Nanobody design against the thioesterase YigI

The binder covered a patch of strands and adjoining loops on YigI, a medium/long-chain acyl-CoA thioesterase from Alphaproteobacteria. The binder was a nanobody (VHH) of 113 residues. All structures and binding changes described here came from computation, and none was confirmed by measurement.

Target sequence: MSLVKHEKLSPFVEFLGVEIVHQGDDRVATLLPPQTVLQNRKGDIHGGVLATLLDTTLGMAARGGMEEQAASSTLSLTVNYLSPARGELLCNARCVRRGRSIRFVEGQVTDNRGEVVATAIATFKVFATNNKSADRPRSGLVE

Starting binder sequence: QVQLVESGGGLVQPGRSLRLSCAASGYILILNYNAWYRQAPGKQRELVASIMVRETLGYADSVKGRFTISRDNGKNTVYLQMNSLKPEDTAVYYCNVGSEGYWGQGTQVTVSS

Modelled complex:
Amino acid sequence: MSLVKHEKLSPFVEFLGVEIVHQGDDRVATLLPPQTVLQNRKGDIHGGVLATLLDTTLGMAARGGMEEQAASSTLSLTVNYLSPARGELLCNARCVRRGRSIRFVEGQVTDNRGEVVATAIATFKVFATNNKSADRPRSGLVE
Amino acid sequence: QVQLVESGGGLVQPGRSLRLSCAASGYILILNYNAWYRQAPGKQRELVASIMVRETLGYADSVKGRFTISRDNGKNTVYLQMNSLKPEDTAVYYCNVGSEGYWGQGTQVTVSS
């Protein structure tokens, strides 16, 4: 069953198979379908995949309410890995504070057991301009 | 304000079917997993079924093969199709949004001859 895509994901995020489930003004949800290539030897989802899912999803929430061409850069991302993750993953993110250029976001990942397997808090620098010049920010982390 | 409103409960004979609905307002259900719980008199509330985006997370052993959870995202509504009902399915059924902790007020299901 296909999900509606709202914005174009970066090549790395598309490679991982991340799908946008919901994208609103202050909340974003993404889905990562189960894939054996993303697992460690125990069948758990690799922690780097979780971090990528969170970084992407929280970044979209940070840009909530902005134009489609708005950009963001991750300033900080703190992930707490609570338990091994398995199967379909649902990442839910919310922008909790809207500064002029700095957005504070939080999120979590739920796995196919209904367990919250990771949480995150993050800050993003946002740019409301659709200027595609060299001063447009580039993420230092996965986007 | 978040509201979850259950409907579709009632009194039915054993072997019949009911479909419960939970319509959500003030919250978009697909942002979290959704669940149905039930509580029989004198018993603890128990998980009946839960669902995420594409994947049913699970069913209680006592309802497997008889109950089906589903969601209509366009209507922001989660359903519980209950087939082959038994007297032991008698309970108040509650709709729940996972880690957000939102609950409906419940709908009574009574299976009696």
């Amino acid at each position: 069953m296909s999900l509606v895509k709202h914005e174009k994901l970066s090549p790395f995020v598309e490679f991982l198979g991340v799908e946008i489930v919901h994208q609103g003004d202050d909340r974003v949800a993404t889905l990562l379908p189960p894939q054996t290539v993303l697992q460690n030897r125990k069948g758990d989802i690799h922690g780097g995949v979780l971090a990528t899912l969170l970084d992407t999803t929280l970044g979209m929430a940070a840009r909530g309410g902005m134009e489609e061409q708005a950009a963001s850069s991750t300033l900080s991302l703190t992930v707490n890995y609570l338990s091994p993750a398995r199967g379909e993953l649902l990442c839910n993110a919310r922008c909790v504070r809207r500064g002029r250029s700095i957005r504070f976001v939080e999120g979590q990942v739920t796995d196919n057991r209904g367990e919250v397997v990771a949480t995150a808090i993050a800050t993003f620098k946002v740019f409301a301009t659709n200027n595609k010049s060299a001063d447009r920010p580039r993420s230092g982390l996965v986007e | 304000q978040v509201q979850l409103v259950e409907s579709g409960g009632g009194l039915v004979q054993p072997g019949r079917s009911l479909r419960l609905s939970c319509a959500a307002s003030g919250y978009i259900l697909i942002l979290n997993y959704n669940a149905w719980y039930r509580q029989a008199p004198g018993k603890q509330r128990e998980l009946v079924a839960s669902i995420m985006v594409r994947e049913t997370l699970g069913y209680a052993d006592s309802v497997k093969g008889r109950f089906t959870i589903s969601r209509d995202n366009g209507k922001n509504t989660v359903y519980l199709q209950m087939n082959s009902l038994k007297p032991e399915d008698t309970a108040v059924y509650y709709c729940n949004v996972g880690s957000e902790g939102y609950w409906g007020q419940g709908t009574q299901v009574t299976v009696s001859s």

Numbering ran sequentially along each chain and followed no antibody scheme. At the start, the binder's CDR1 lay against target Val21, His22, Arg27, Asn92, Thr110 and Gly114. CDR2 met target Glu19, Leu31, Glu88 to Leu90, Asp111 and Asn112, while CDR3 reached target Arg27 and Gln108. Every mutation was in the binder, and each candidate was built on and compared with the best design so far, called the template.

For Tyr33Val in CDR1, the short version was likely better binding. The tyrosine had packed against target Thr110 and Gly114, whereas valine only grazed these and Leu90. Binder Arg54 and Glu55 also lost some contacts, so the contacts did not readily explain the gain, although a smaller side chain may have been easier to accommodate. This candidate became the template.

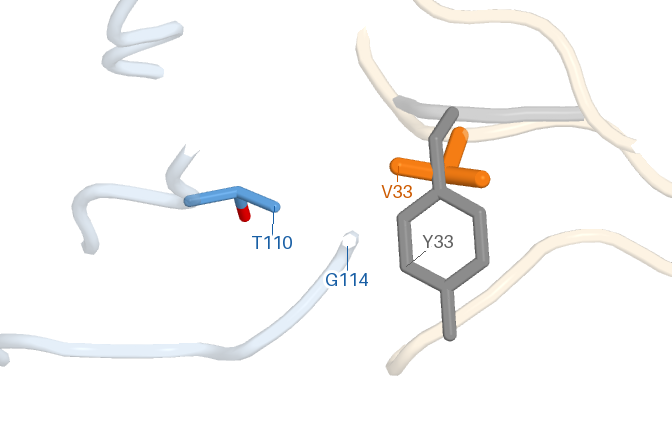
Tyr33Val beside target Thr110 and Gly114, with the old side chain gray, the new one orange and target residues blue. Only one of the repeated predictions is pictured each time, with dashes for its possible hydrogen bonds; the text counts only contacts that most of the models share.

Introduced into this binder, Leu31Pro in CDR1 was predicted to be a major setback for binding. The leucine had packed against target His22, Arg27 and Ala29, and its backbone had hydrogen-bonded to Asn92. The candidate could not be placed reliably on the target. Proline has less reach and no backbone NH, so it may have disturbed both kinds of contact.

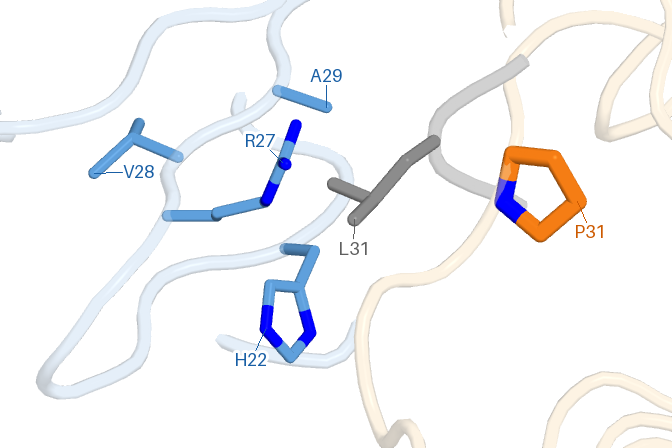
Leu31Pro laid onto the template's pose, near target His22, Arg27 and Ala29.

Leu31Pro and Asn32Phe in CDR1, with Gly58Asn in CDR2, were expected to render the binder less potent at binding than the template. It adopted a different pose, in which Pro31 had given up the leucine's contacts and only brushed target Leu90. Phe32 packed against target Glu88 to Leu90, Asp111 and Asn112, while Asn58 found no steady partner. Extensive new packing thus did not guarantee a better design.

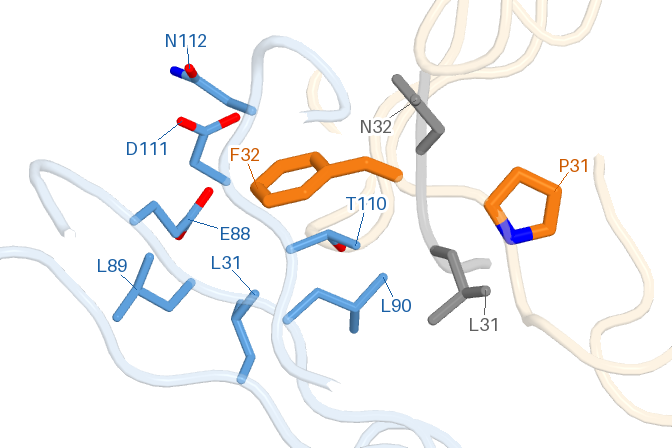
Asn32Phe and Leu31Pro, with the old binder laid onto the new pose, near target Glu88, Leu90 and Asn112.

With Ile28Ala and Ile30Val in CDR1 and Leu57Ser in CDR2, recognition of the target was predicted to deteriorate sharply. The original side chains had rested on target His22, Val21 and Asn112, respectively, and no dependable pose emerged once all were shortened. The combined loss of nonpolar surface was a plausible cause.

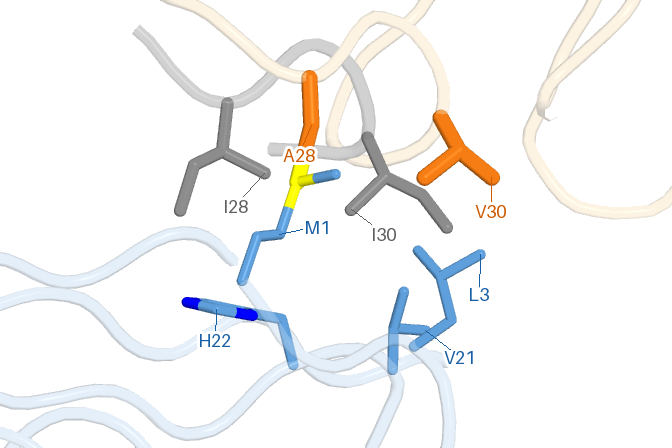
Ile30Val and Ile28Ala near target Val21 and His22.

Introduced into the template, Leu31Pro, Gly58Asn and the CDR3 mutation Ser99Gly produced a computed loss in binding. The pose shifted, and Pro31 packed against target Val21, His22 and Ala29 without the hydrogen bond to Asn92. Asn58 skimmed target Asn112 and Arg113, and Gly99 traded the serine's hydrogen bond to target Gln108 for a backbone bond to Gly114. Binder Ile28 and Ile30 left their former partners, which may have offset the new contacts.

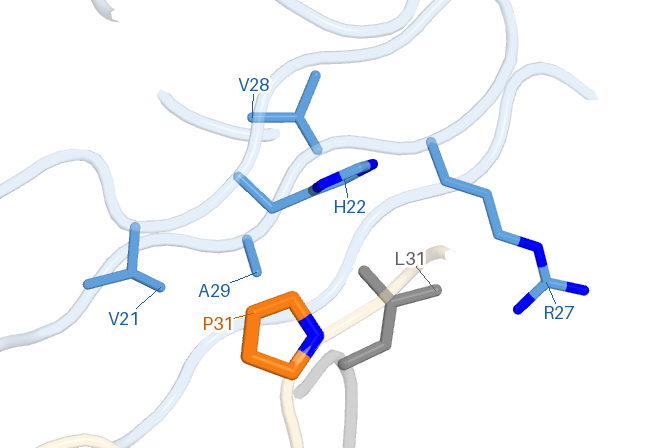
Leu31Pro near target Val21, His22, Arg27 and Ala29.

The short version for Asn32Phe alone was likely much worse binding. The asparagine had sat in light contact with target Leu90, Asn92 and Gln108, and the candidate had no trustworthy pose. A bulky ring probably did not fit this partly polar spot, consistent with Phe32 having packed earlier only in a different pose.

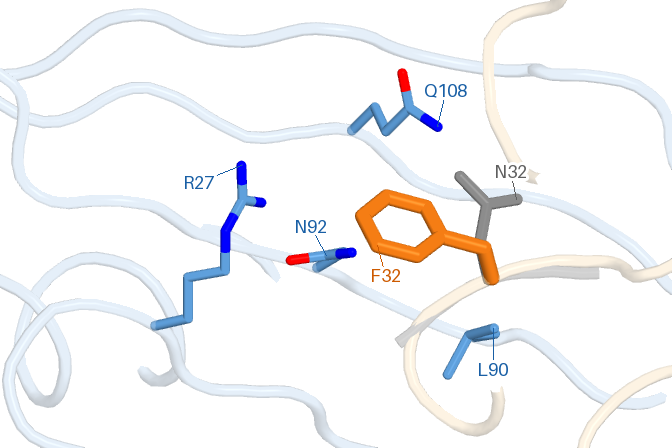
Asn32Phe near target Leu90, Asn92 and Gln108.

On its own, Ser99Gly was a predicted setback for binding. The serine's hydrogen bond to target Gln108 again gave way to a bond between the backbones of Gly99 and target Gly114. Binder Asn32 and Ser50 gained hydrogen bonds, but Ile28 came off target His22 and Val53 off Leu90. In this setting the new polar contacts apparently did not repay the losses.

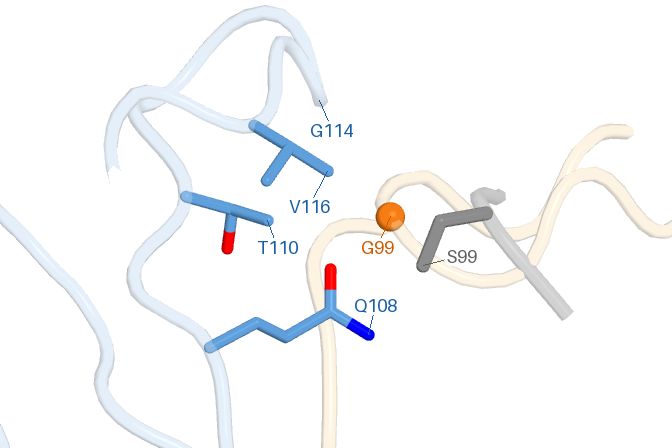
Ser99Gly near target Gln108, Thr110 and Gly114.

Ile28Asp, the CDR2 mutation Arg54Pro and Ser99Ala together left the binder less potent in its predicted binding. In a shifted pose, Asp28 scarcely reached target His22, and Ala99 made only faint contacts in place of the hydrogen bond to Gln108. Pro54 kept neither of the arginine's salt bridges, to target Glu19 and Glu88. Removing a positive charge from this acidic patch probably hurt, though its share could not be separated.

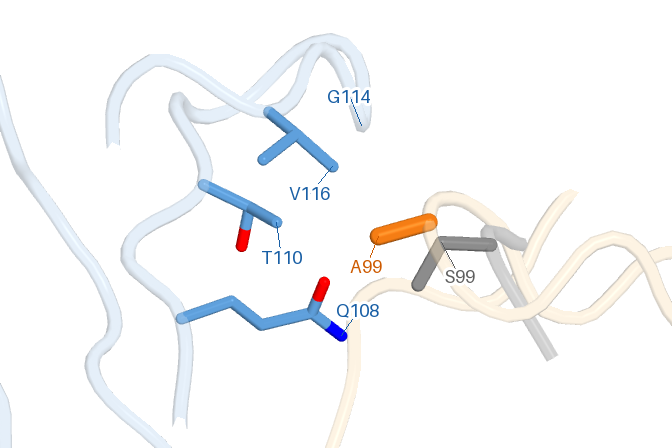
Ser99Ala near target Gln108, Thr110, Gly114 and Val116.

When Val53Leu was made in CDR2, modelled recognition of the target deteriorated greatly. The valine had nestled against a hydrophobic cluster formed by target Val21, Leu31 and Leu90, and the leucine version gave no credible pose. Since both residues are nonpolar, the added length was the likely problem.

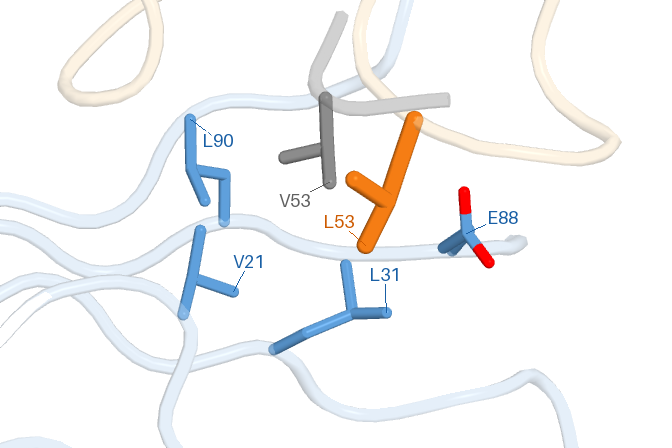
Val53Leu near target Val21, Leu31 and Leu90.

Placed in the template, Ile28Pro, Leu57Thr and Gly58Asn produced a large predicted loss in binding. Ile28 had packed against target His22 and Leu57 against Asn112, while Gly58 had no regular partner. The candidate's position on the target was unresolved. Changing packing residues in both CDR1 and CDR2 may have been responsible, but no single mutation could be blamed.

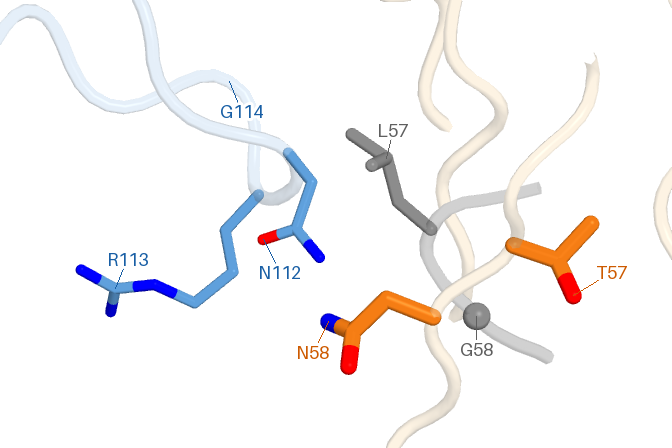
Leu57Thr and Gly58Asn near target Asn112, Arg113 and Gly114.

In short, Arg54Tyr likely meant far worse binding. The arginine had paired with target Glu19 and Glu88, and no reliable complex was obtained with tyrosine. Tyrosine is large and can form hydrogen bonds, but it is uncharged, which suggested that this site needed the positive charge.

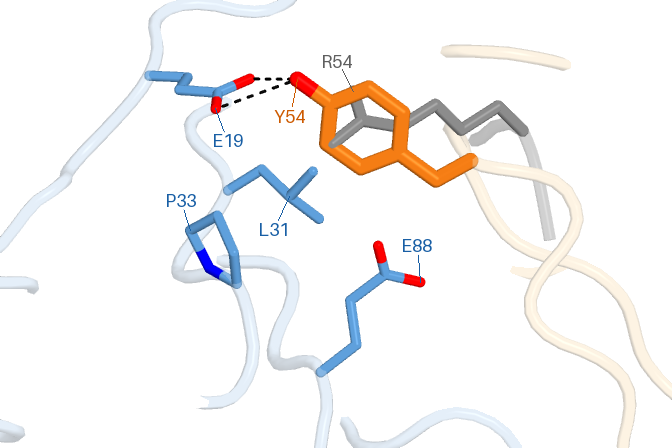
Arg54Tyr near target Glu19, Leu31 and Glu88.

Introduced alone, Gly58Asn was predicted to be a neutral change for binding. The glycine had made no steady contact, and asparagine just reached target Arg113. Binder Met52 lost its contact with target Asp111, and Val53 its contact with Val21. Position 58 appeared peripheral, making it an unlikely sole cause of the earlier losses. The mutation was not kept.

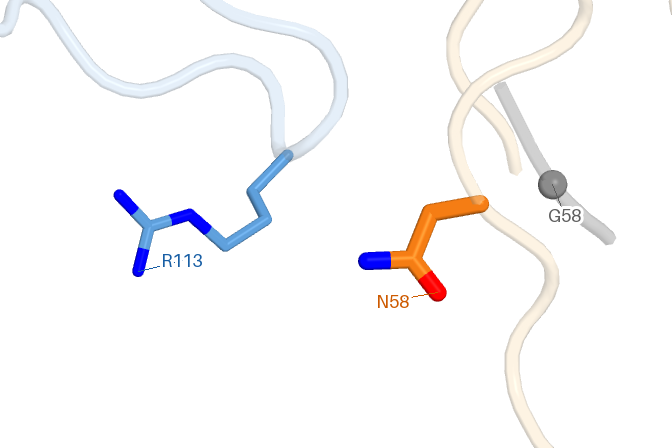
Gly58Asn near target Arg113.

Met52Leu in CDR2 was expected to leave the binder about as potent at binding as the template. Leucine retained the methionine's packing against target Glu88, Leu90 and Thr110, but not Asp111. Nearby, binder Val53 gained a backbone hydrogen bond to target Glu88 and lost touch with Val21. A similarly sized nonpolar side chain seemed to serve equally well, and the template kept Met52.

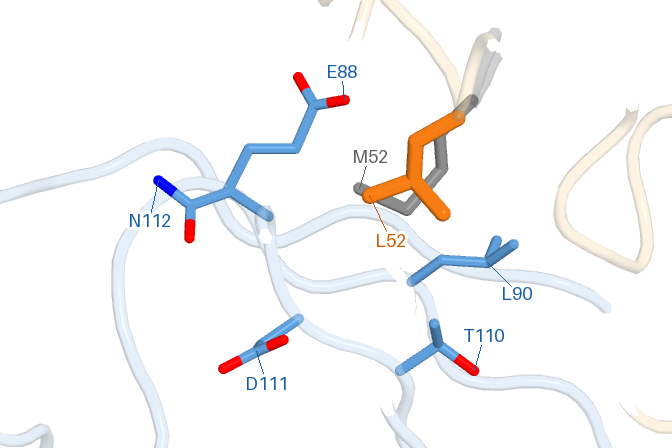
Met52Leu near target Glu88, Leu90, Thr110 and Asp111.

With Ile30Arg, predicted recognition of the target fell steeply. The isoleucine had packed against target Val21, and the candidate yielded no convincing pose. A long, charged side chain was presumably a poor partner for that small hydrophobic residue.

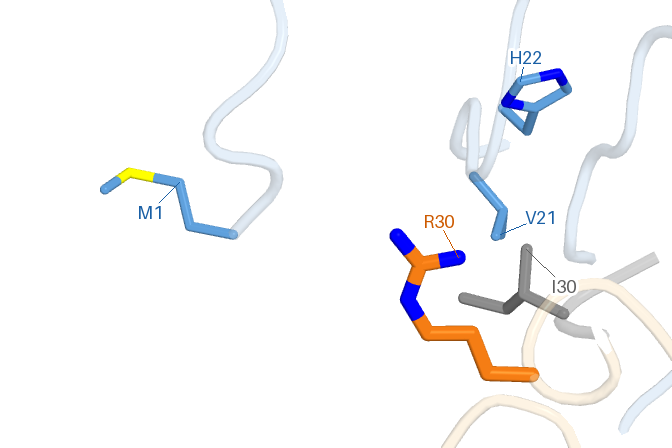
Ile30Arg near target Met1, Val21 and His22.

Built into the template, Leu31Phe, Arg54Glu and Ser99Asn produced a heavy computed loss in binding, and the pose could not be established. They enlarged the residue lying on target His22, Arg27 and Ala29, reversed the charge facing Glu19 and Glu88, and replaced the serine bonded to Gln108. Repulsion between acidic side chains was a reasonable suspect, but it was not isolated.

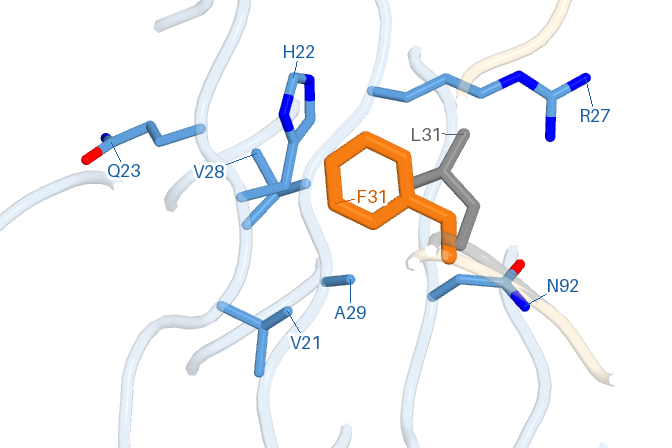
Leu31Phe laid onto the template's pose, near target His22, Arg27, Ala29 and Asn92.

For Leu57Ser alone, the short version was likely worse binding. The leucine had packed against target Asn112, whereas serine made no lasting contact. Binder Val33 and Ser50 picked up contacts with that loop, but Val53 left target Leu90 and Glu100 lost its salt bridge to target Arg27. Shortening this side chain seemed to unsettle distant parts of the interface too.

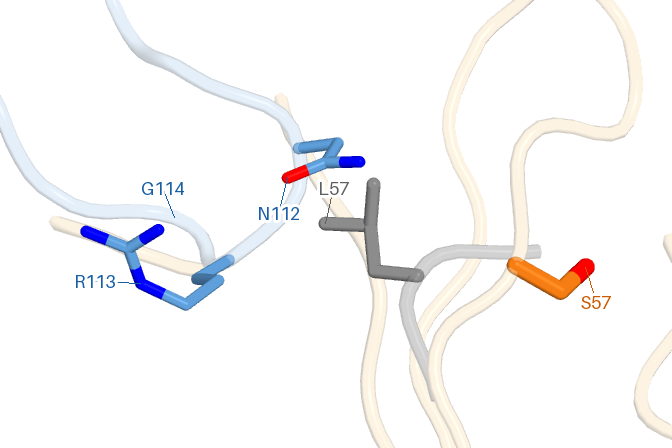
Leu57Ser near target Asn112, Arg113 and Gly114.

Introduced together into CDR1, Leu31Ala, Asn32Ile and Val33Ser were a severe predicted setback for binding. Alanine removed most of the side chain that had lain on target His22, Arg27 and Ala29, while the other mutations switched the polarity of residues lightly touching target Leu90. No well-defined pose remained to show which mattered most.

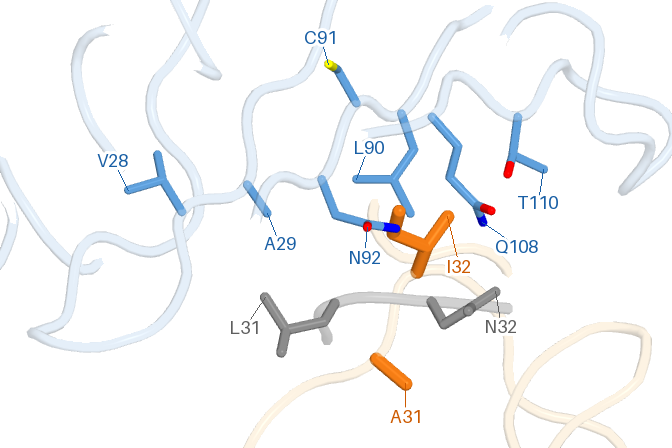
Asn32Ile and Leu31Ala laid onto the template's pose, near target Ala29, Leu90 and Asn92.

Asn32Ser, Val53Pro and Ser99Gly were predicted to render the binder far more potent at binding than the template. The pose shifted, with Ser32 lightly touching target Leu90 and Asn92, and Pro53 packing against Val21 and Leu90 but no longer target Leu31. Gly99 hydrogen-bonded through its backbone to both target Gln108 and Gly114. Binder Val33, Ser50 and framework Leu47 gained contacts along target Asn112 to Gly114, while Ile28 and Met52 lost some packing.

Because Ser99Gly alone had been unfavorable, the gain depended on one or both of its companions. The more compact residues may have let the binder settle closer to the target's loop. This candidate became the template.

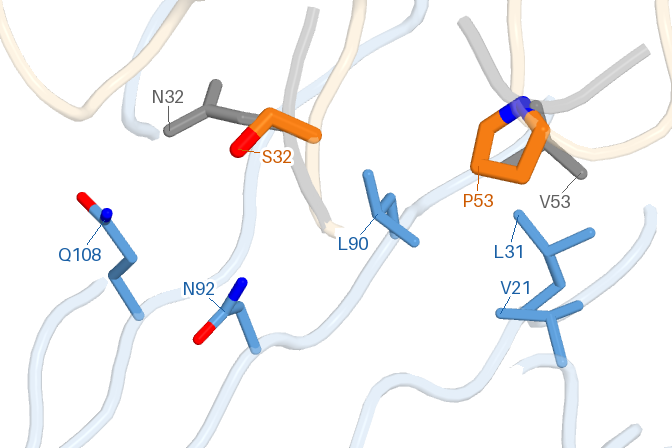
Val53Pro and Asn32Ser near target Val21, Leu31, Leu90 and Asn92.

The best design overall carried Asn32Ser, Tyr33Val, Val53Pro and Ser99Gly. Its predicted binding was far better than that of the starting binder, and its interface was modelled with confidence.

Final binder sequence: QVQLVESGGGLVQPGRSLRLSCAASGYILILSVNAWYRQAPGKQRELVASIMPRETLGYADSVKGRFTISRDNGKNTVYLQMNSLKPEDTAVYYCNVGGEGYWGQGTQVTVSS

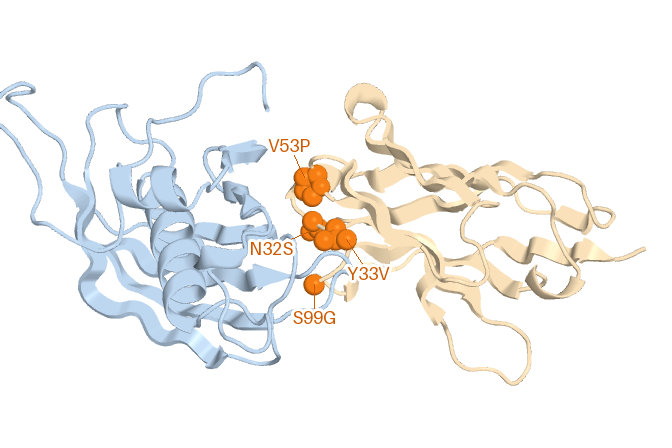
The whole final complex, with the target pale blue, the binder pale orange and side chains that differ from the start shown as orange spheres.

The predictions favored a binder anchored by leucine at position 31, packing against target His22 and Arg27 with its backbone bonded to Asn92. They also favored complementary charges, with binder Arg54 facing target Glu19 and binder Glu100 facing target Arg27, although position 100 was never varied. The hydrophobic patch at target Val21 and Leu90 suited a compact nonpolar residue at binder position 53, and position 52 accepted methionine or leucine in the template where both were compared.

Small side chains were preferred at binder positions 32 and 33. Glycine at 99 offered backbone bonds to target Gln108 and Gly114, but was favored only alongside Ser32 and Pro53. In that arrangement, binder Val33, Leu47, Ser50 and Met52 held the target loop from Asn112 to Gly114.

The predictions argued against proline at binder position 31, phenylalanine at 32, leucine at 53, arginine at 30 and loss of the positive charge at 54. They also disfavored trimming Leu57 to serine, although neither Ile30 nor Leu57 was among the final design's main contacts.